# A minibinder at a tryptophan site on an MBL fold metallo-hydrolase

A tryptophan among acidic side chains marks this site on the target, an MBL fold metallo-hydrolase from Actinomycetes. A 94-residue minibinder meets it with its second and third helices. All structures and outcomes here are computed, not measured: each effect reflects how a predicted interface is rated.

Target sequence: MKMVKYGHACVRLEKDGRALAIDPGELTPEPAATEGVEAVLITHQHADHYSVERLWEVPAIYTCPGVARVLDEVDGFRELARDRVHVVRHGDTFEAAGFEVRVVGEKHHLSHLDLPPVDNTGFLLDGEVFHPGDALTRVDVPTLLLPGQAPWLTVPMMTAYLRAVAPQRAFAIHDGLVNEIGLEVLDDVLAMEARRAGREIRRPAVGETVEL

Starting binder: SSRPENARAARRYIDRFYELADRLQDMLDRAVPSPRVEKYQRYVDRQRRFFDRMDDGEYGGDDDGRFSDRLVNKMYRKVRAMESIVNMTRFPER

A model of the two together, with the target as the first chain:
């Protein structure tokens, strides 16, 4: 399969001429992210992980209960698009765009002491690649899409999660909230982890294709 | 209650809505018939009925002829949804 990294937390996955996208949000400006996809998978309800504008044409949407509730509040969405939304939960499995998908995780990582975490579901595709959304959900997987930077995430937390999963390779996502200096720091940390493990651990360029 | 700026905003949303609705109608008129096209046709028809009522008053649109904050916000959300649909939705053409 091929993976294309798009802005922030969005990846597009392609296999046998079929495609799906995960988390095409408001920090994912690239039209190519969702062009011709059979499905969009959405980990949670924060605006950097979904955009209603992307969902009007998508044949199938798989997501957690929290996202479904937010989408139901958008004018016209219930009438025009709701029948294409499939609500999924931890432990569920489904098929989308030729991928076997297992849903892992229930909640966003704690981001505020006084705010309960929103729903968040991670997606494990073909047992080969895992997108955790905004959580540090542990799964056994060859390829991890690693949250690289977020307001709720420190570098020690990120590297501890990476080492706990111990994937054959990792590609950093969630890189749309920092400037170039912050990205250089992230890239330096990833390079240190790659050298330590002798494995491919890096942040792909936006639009870069990765063979999985 | 309503404010003078609410009447100006409502006028802008009414005008913007009709522009967007005409564009969507043109897309639907050129489209291959389908259940999806029919859903969008019913949606735009319902939105036109709503905005026709807003436009029919002396720019009031409510019992006292003035637009409340709640009503103006409802108009805004409908225009934003319509704009999103027109910009991002495509239909196979005949």

Each trial is compared with the reference, the best design so far, beginning with the starting binder. Target residues are always labelled as such; all others are the binder's.

## The end of helix 3 and the tyrosines of helix 2

Trial 1. M88 in helix 3 rests against target E53. In the following loop, T89 grazes target W56 and E57, and R90 grazes target E57. Does M88H/T89E/R90K make the binder less sticky?

Result: Yes, it is predicted to be far less sticky, and no reliable bound arrangement emerges. Repulsion between E89 and target E57 is plausible, but the replacements cannot be judged separately.

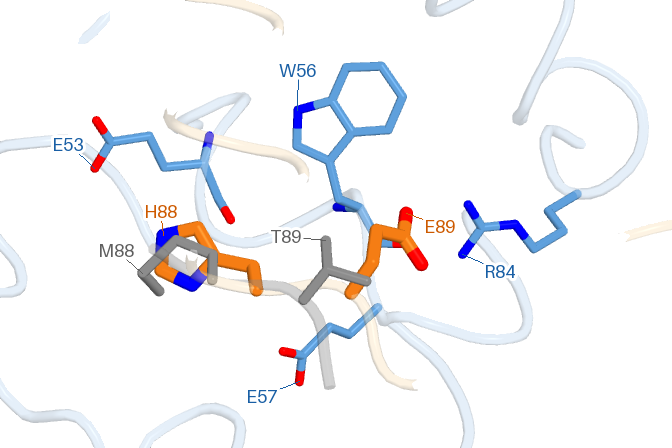
M88H and T89E near target E53, W56, E57 and R84, with old side chains gray, new ones orange and target residues blue. Throughout, dashed lines are the polar contacts of just the one model drawn; some don't hold up in repeat predictions, and the text doesn't count them.

Trial 2. Y40 in helix 2 lies against target L80. How does Y40M affect binding?

Result: Predicted binding is essentially unaltered. Methionine also reaches target L80, suggesting that a flexible nonpolar chain can stand in for the ring.

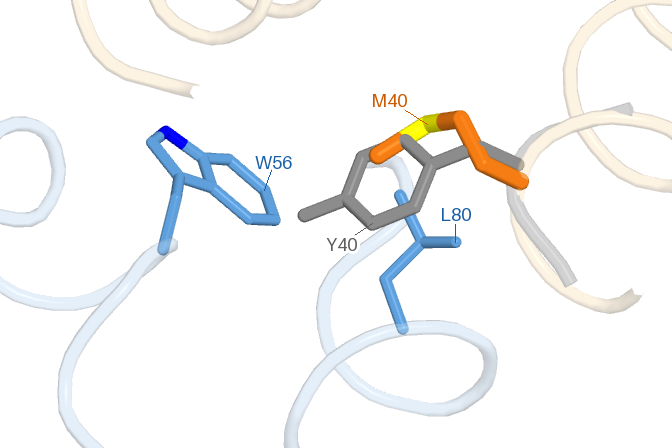
Y40M with target W56 and L80.

Trial 3. Y43 in helix 2 hydrogen-bonds to target D75 and lies against target G76, E79 and L80. Does Y43F help or harm?

Result: It harms predicted binding. Phenylalanine keeps the packing and shows a backbone hydrogen bond with target E79, but lacks the hydroxyl for target D75, which probably explains the loss.

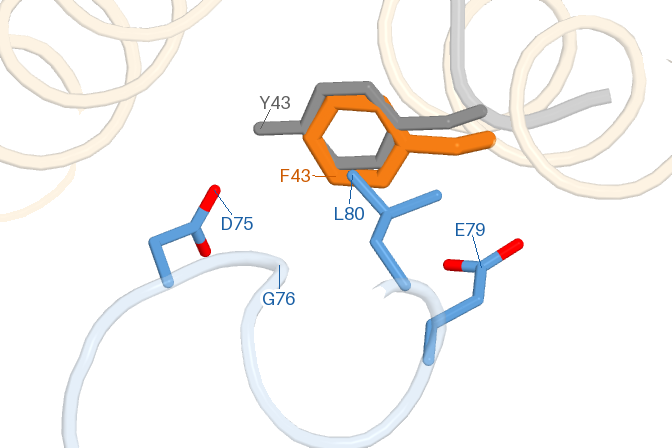
Y43F with target D75, G76, E79 and L80.

## Helix 3 and its trailing loop

Trial 4. R80 in helix 3 has no lasting target contact. True or false: R80N weakens binding?

Result: False; computed binding barely shifts. Asparagine finds no steady partner either, so this position seems to contribute little.

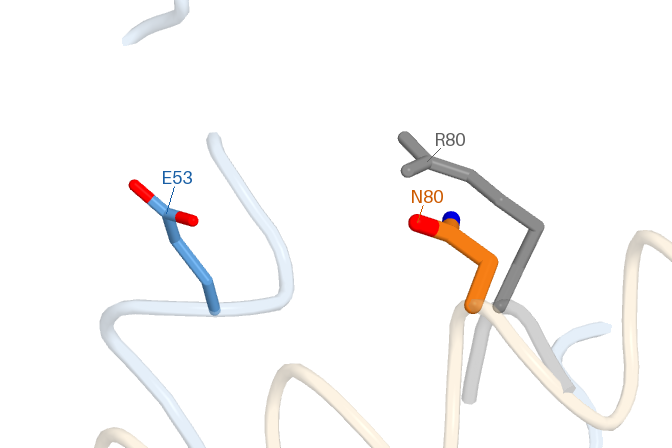
R80N with target E53.

Trial 5. Loop residue T89 only brushes target W56 and E57. Does T89V render the binder less effective?

Result: No, it is predicted to bind more effectively, and this variant becomes the reference. Valine settles against both residues. Exchanging a hydroxyl for a methyl group probably suits the tryptophan's nonpolar ring.

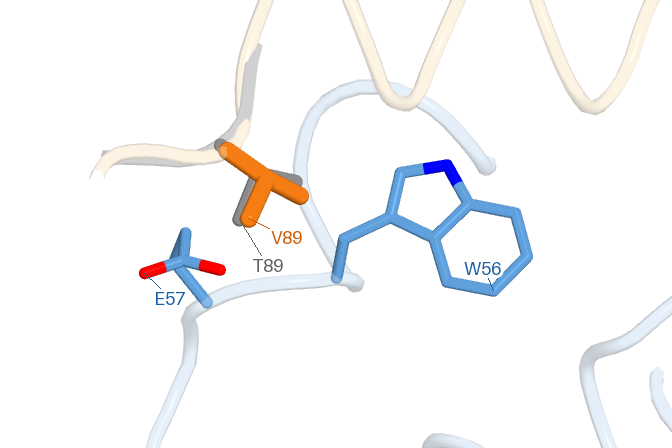
T89V with target W56 and E57.

Trial 6. Next along the loop, R90 lightly touches target E57. Is the binder less sticky with R90Y?

Result: Yes, less sticky in the prediction. Tyrosine touches that glutamate just as lightly, so contacts do not explain the drop. Losing a positive charge near an acidic surface may matter.

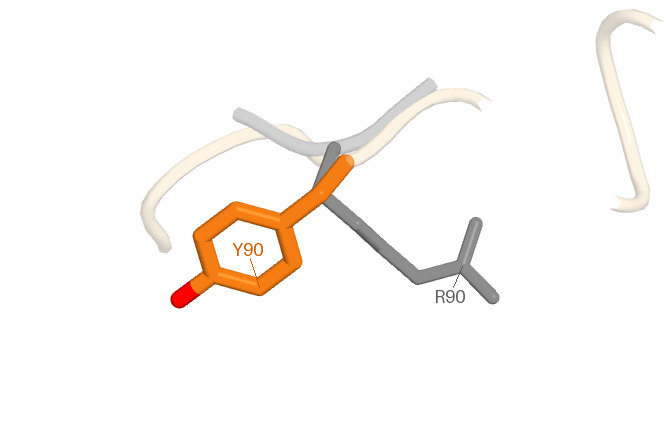
R90Y, with no target residue close enough to draw.

Trial 7. M88 leans on target E53. What is the effect of M88Y?

Result: Neutral, with modelled binding about the same. Tyrosine keeps the contact, suggesting that there is room for a ring.

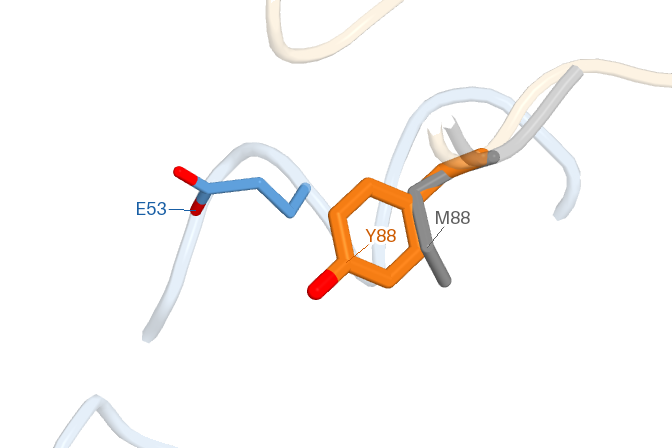
M88Y with target E53.

## The paired helices across the site

Trial 8. Y40 contacts target L80. Does Y40I help or harm binding?

Result: It greatly harms predicted binding. Isoleucine still meets target L80, and S84 gains packing against target W56, so the contacts offer no explanation. Since methionine is tolerated, isoleucine's branching next to the backbone may fit this helical position poorly.

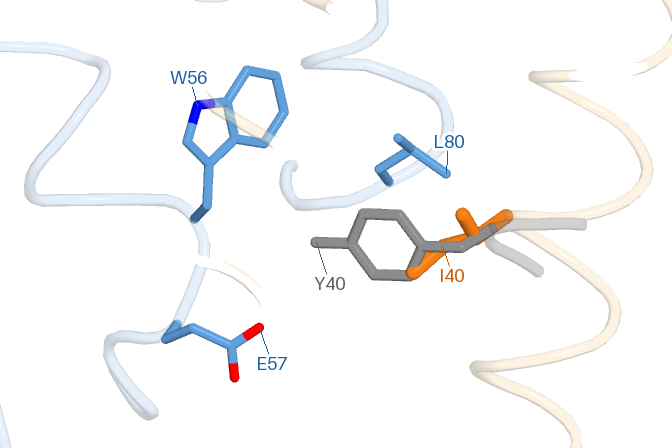
Y40I with target W56, E57 and L80.

Trial 9. S84 in helix 3 sits against target E53 and hydrogen-bonds to target W56. True or false: S84R makes a weaker binder?

Result: True, it is predicted to be much weaker. Arginine forms a salt bridge with target E53 and lies against target W56 without the hydrogen bond. Y40 gains hydrogen bonds to target W56 and E57, and R77 meets target D75. However, target D75 loses its hydrogen bond from Y43 and its packing with K78, while R46 loses its salt bridge to target E79. The bulky replacement seems to shift the whole binder.

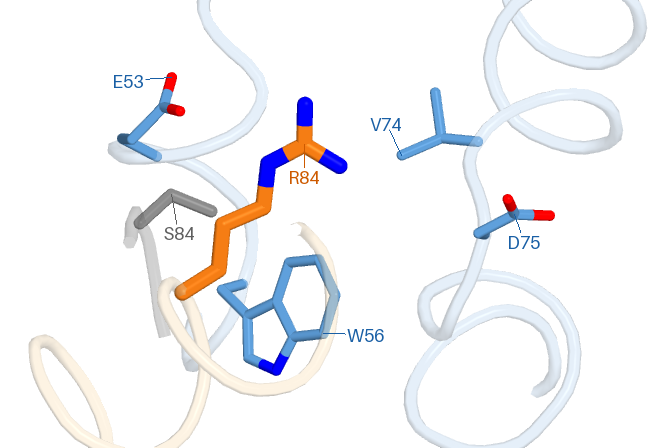
Binder S84R with target E53, W56, V74 and D75.

Trial 10. Q47 in helix 2 just reaches target D75. Does Q47N make the binder less effective?

Result: No, predicted binding improves, and Q47N joins T89V in the reference. Asparagine also only grazes target D75, but Y43 now packs against that aspartate. The shorter amide may let its neighbour settle closer.

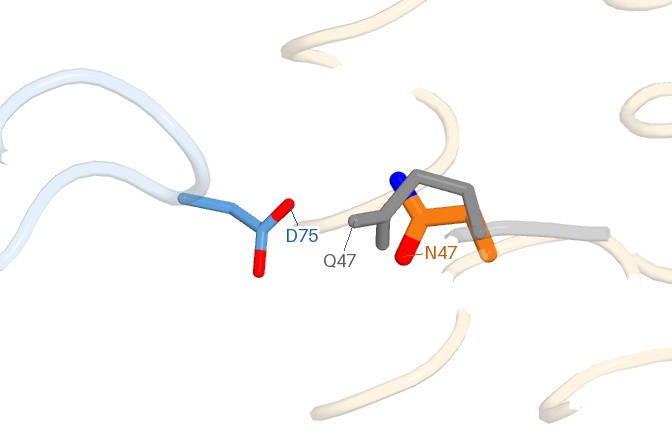
Q47N with target D75.

Trial 11. R46 in helix 2 forms a salt bridge with target E79, V89 rests on target W56 and E57, and loop residue P92 has no steady partner. Does R46K/V89T/P92K reduce stickiness?

Result: Yes, the binder is expected to be less sticky. K46 keeps the bridge and K92 stays unengaged, while T89 packs only against target E57. Losing valine's contact with the tryptophan probably contributes, as trial 5 suggests.

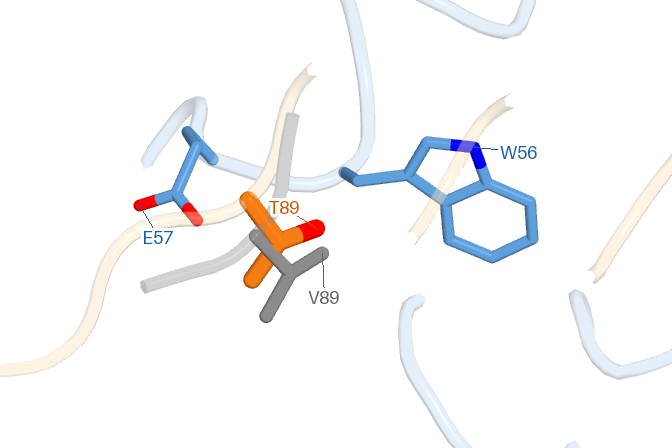
V89T with target W56 and E57.

Trial 12. Y40 lies against target L80, R77 in helix 3 skims target D75, and M88 contacts target E53. How does Y40A/R77K/M88H affect binding?

Result: Favourably. Computed binding improves, and all three replacements enter the reference. A40 scarcely reaches target L80, K77 has no steady contact, and H88 touches both target E53 and W56.

Elsewhere, R36 in helix 2 gains hydrogen bonds to the backbone of target W56 and L80, though it nears the like charge of target R84. K39 loses its salt bridge to target D83, and Y43 loses its hydrogen bond to target D75 and its packing against target L80. Alanine may make room for R36, but no replacement can be credited alone.

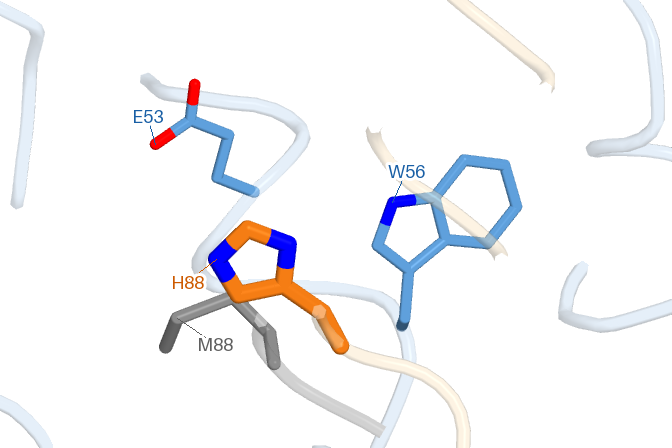
M88H with target E53 and W56.

## Around the target's aspartate and tryptophan

Trial 13. In this reference, A40 grazes target L80, R46 forms salt bridges with target D75 and E79, and A81 in helix 3 sits against target D75. Does A40M/R46K/A81K help or harm?

Result: It severely harms predicted binding. M40 packs against target L80, and K81 against target V74 and D75, but K46 holds neither bridge. Y43 regains its hydrogen bond to target D75, while N47 loses the one it makes there in the reference. Lost bridges and crowding at two small positions could both contribute.

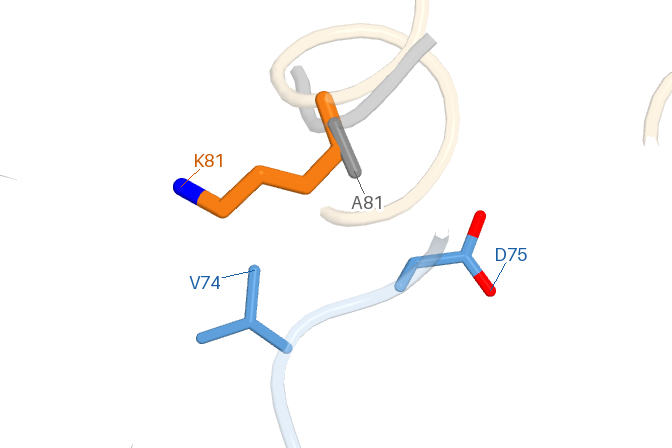
A81K with target V74 and D75.

Trial 14. H88 rests against target E53 and W56. True or false: H88Y weakens binding?

Result: False; modelled binding hardly moves, and H88 stays. Tyrosine keeps both contacts and adds a hydrogen bond to target E53, perhaps worth little in competition with water.

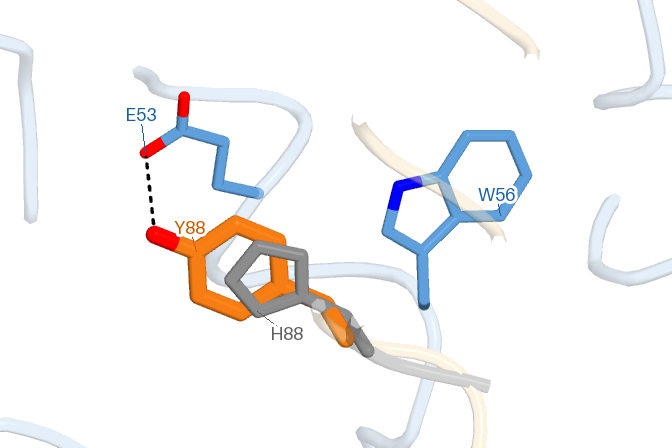
H88Y with target E53 and W56.

Trial 15. S2, in the opening loop, has no steady target contact. R46 pairs with target D75 and E79, and N47 hydrogen-bonds to target D75. Does S2T/R46K/N47Q leave the binder less effective?

Result: Yes, it is predicted to bind less effectively. T2 remains unengaged, K46 loses both salt bridges, and Q47 merely brushes target D75. A looser hold on the acidic pair is the likely cause.

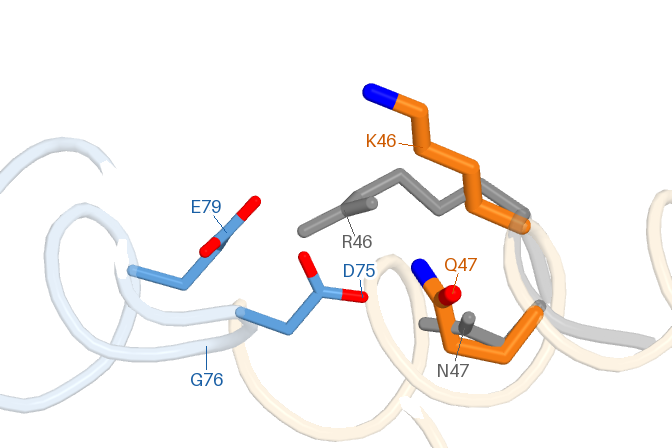
R46K and N47Q with target D75, G76 and E79.

Trial 16. R12 in helix 1 has no lasting target contact, N47 hydrogen-bonds to target D75, and I85 in helix 3 nestles against target W56 and L80. Is the R12E/N47Q/I85V variant less sticky?

Result: Yes, its predicted stickiness falls. E12 finds no partner, Q47 loses the hydrogen bond, and V85 keeps both contacts. The lost bond, the smaller nonpolar side chain or the added negative charge could each play a part.

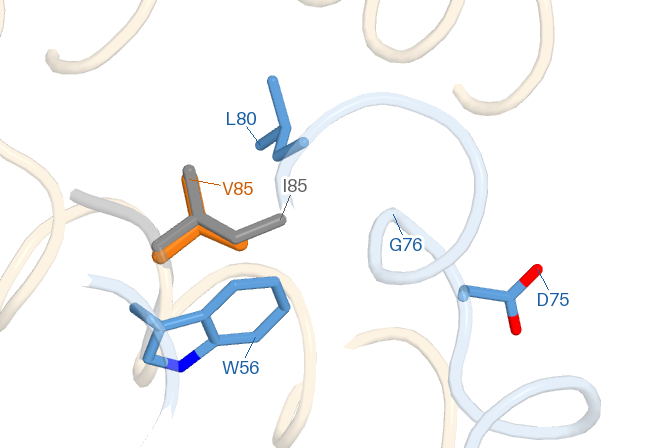
I85V with target W56, D75, G76 and L80.

Trial 17. R36 hydrogen-bonds to the backbone of target W56 and L80, packs against that leucine, pairs with target E57 and lies near target R84. H88 contacts target E53 and W56, and V89 contacts target W56. What is the effect of R36Q/H88Y/V89H?

Result: Very unfavourable; predicted binding suffers greatly. Q36 keeps only the bond to target L80. Y88 hydrogen-bonds to target E53 but, like S84, stops packing against target W56. H89 touches that tryptophan and hydrogen-bonds to target E57. K39 regains its bridge to target D83, and Y43 its bond to target D75. Since H88Y alone is neutral, the damage probably involves R36Q, V89H or both.

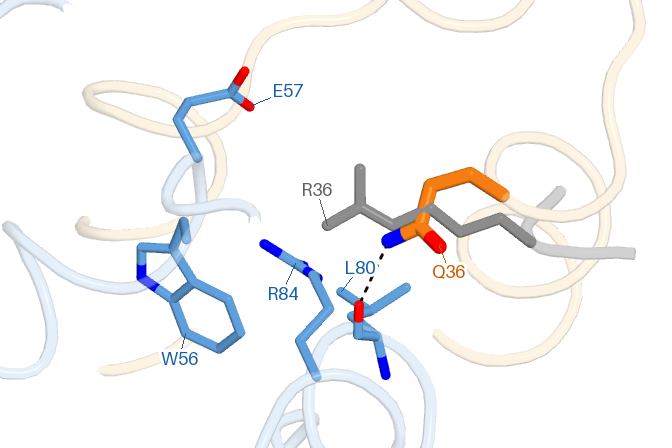
R36Q with target W56, E57, L80 and R84.

## The whole interface

The best design comes from trial 12 and carries Y40A/Q47N/R77K/M88H/T89V. Its interface is confidently modelled, and its predicted binding is far better than that of the starting binder.

Final binder: SSRPENARAARRYIDRFYELADRLQDMLDRAVPSPRVEKAQRYVDRNRRFFDRMDDGEYGGDDDGRFSDRLVNKMYKKVRAMESIVNHVRFPER

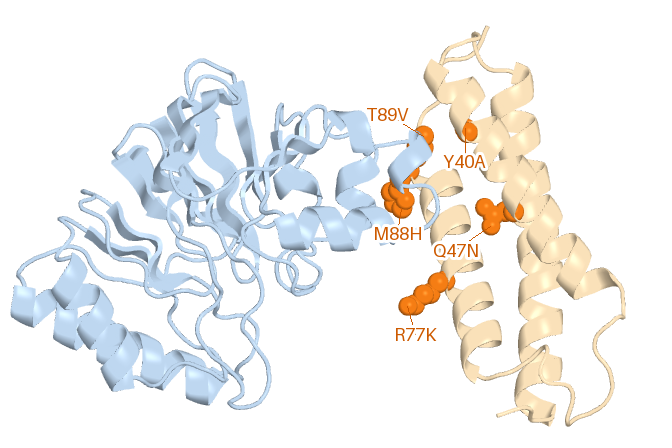
The final complex, with the target pale blue, the binder pale orange and side chains that differ from the start as orange spheres.

Around target W56 and L80, the predictions favor nonpolar packing from I85 and V89, a small hydrogen-bonding S84, and R36 reaching the target's backbone beside a small A40. Position 88 accepts methionine, histidine or tyrosine. At target D75 and E79, they favor tyrosine at 43, asparagine at 47, and salt bridges from R46 and K78 beside a compact A81. Support for R36, A40, R46, A81 and I85 comes from combined replacements, and for K78 from contacts alone.

The predictions argue against isoleucine at 40, phenylalanine at 43, arginine at 84, threonine at 89 and tyrosine at 90. They favor holding the tryptophan and the acidic pair together over adding a contact at one that disturbs the other.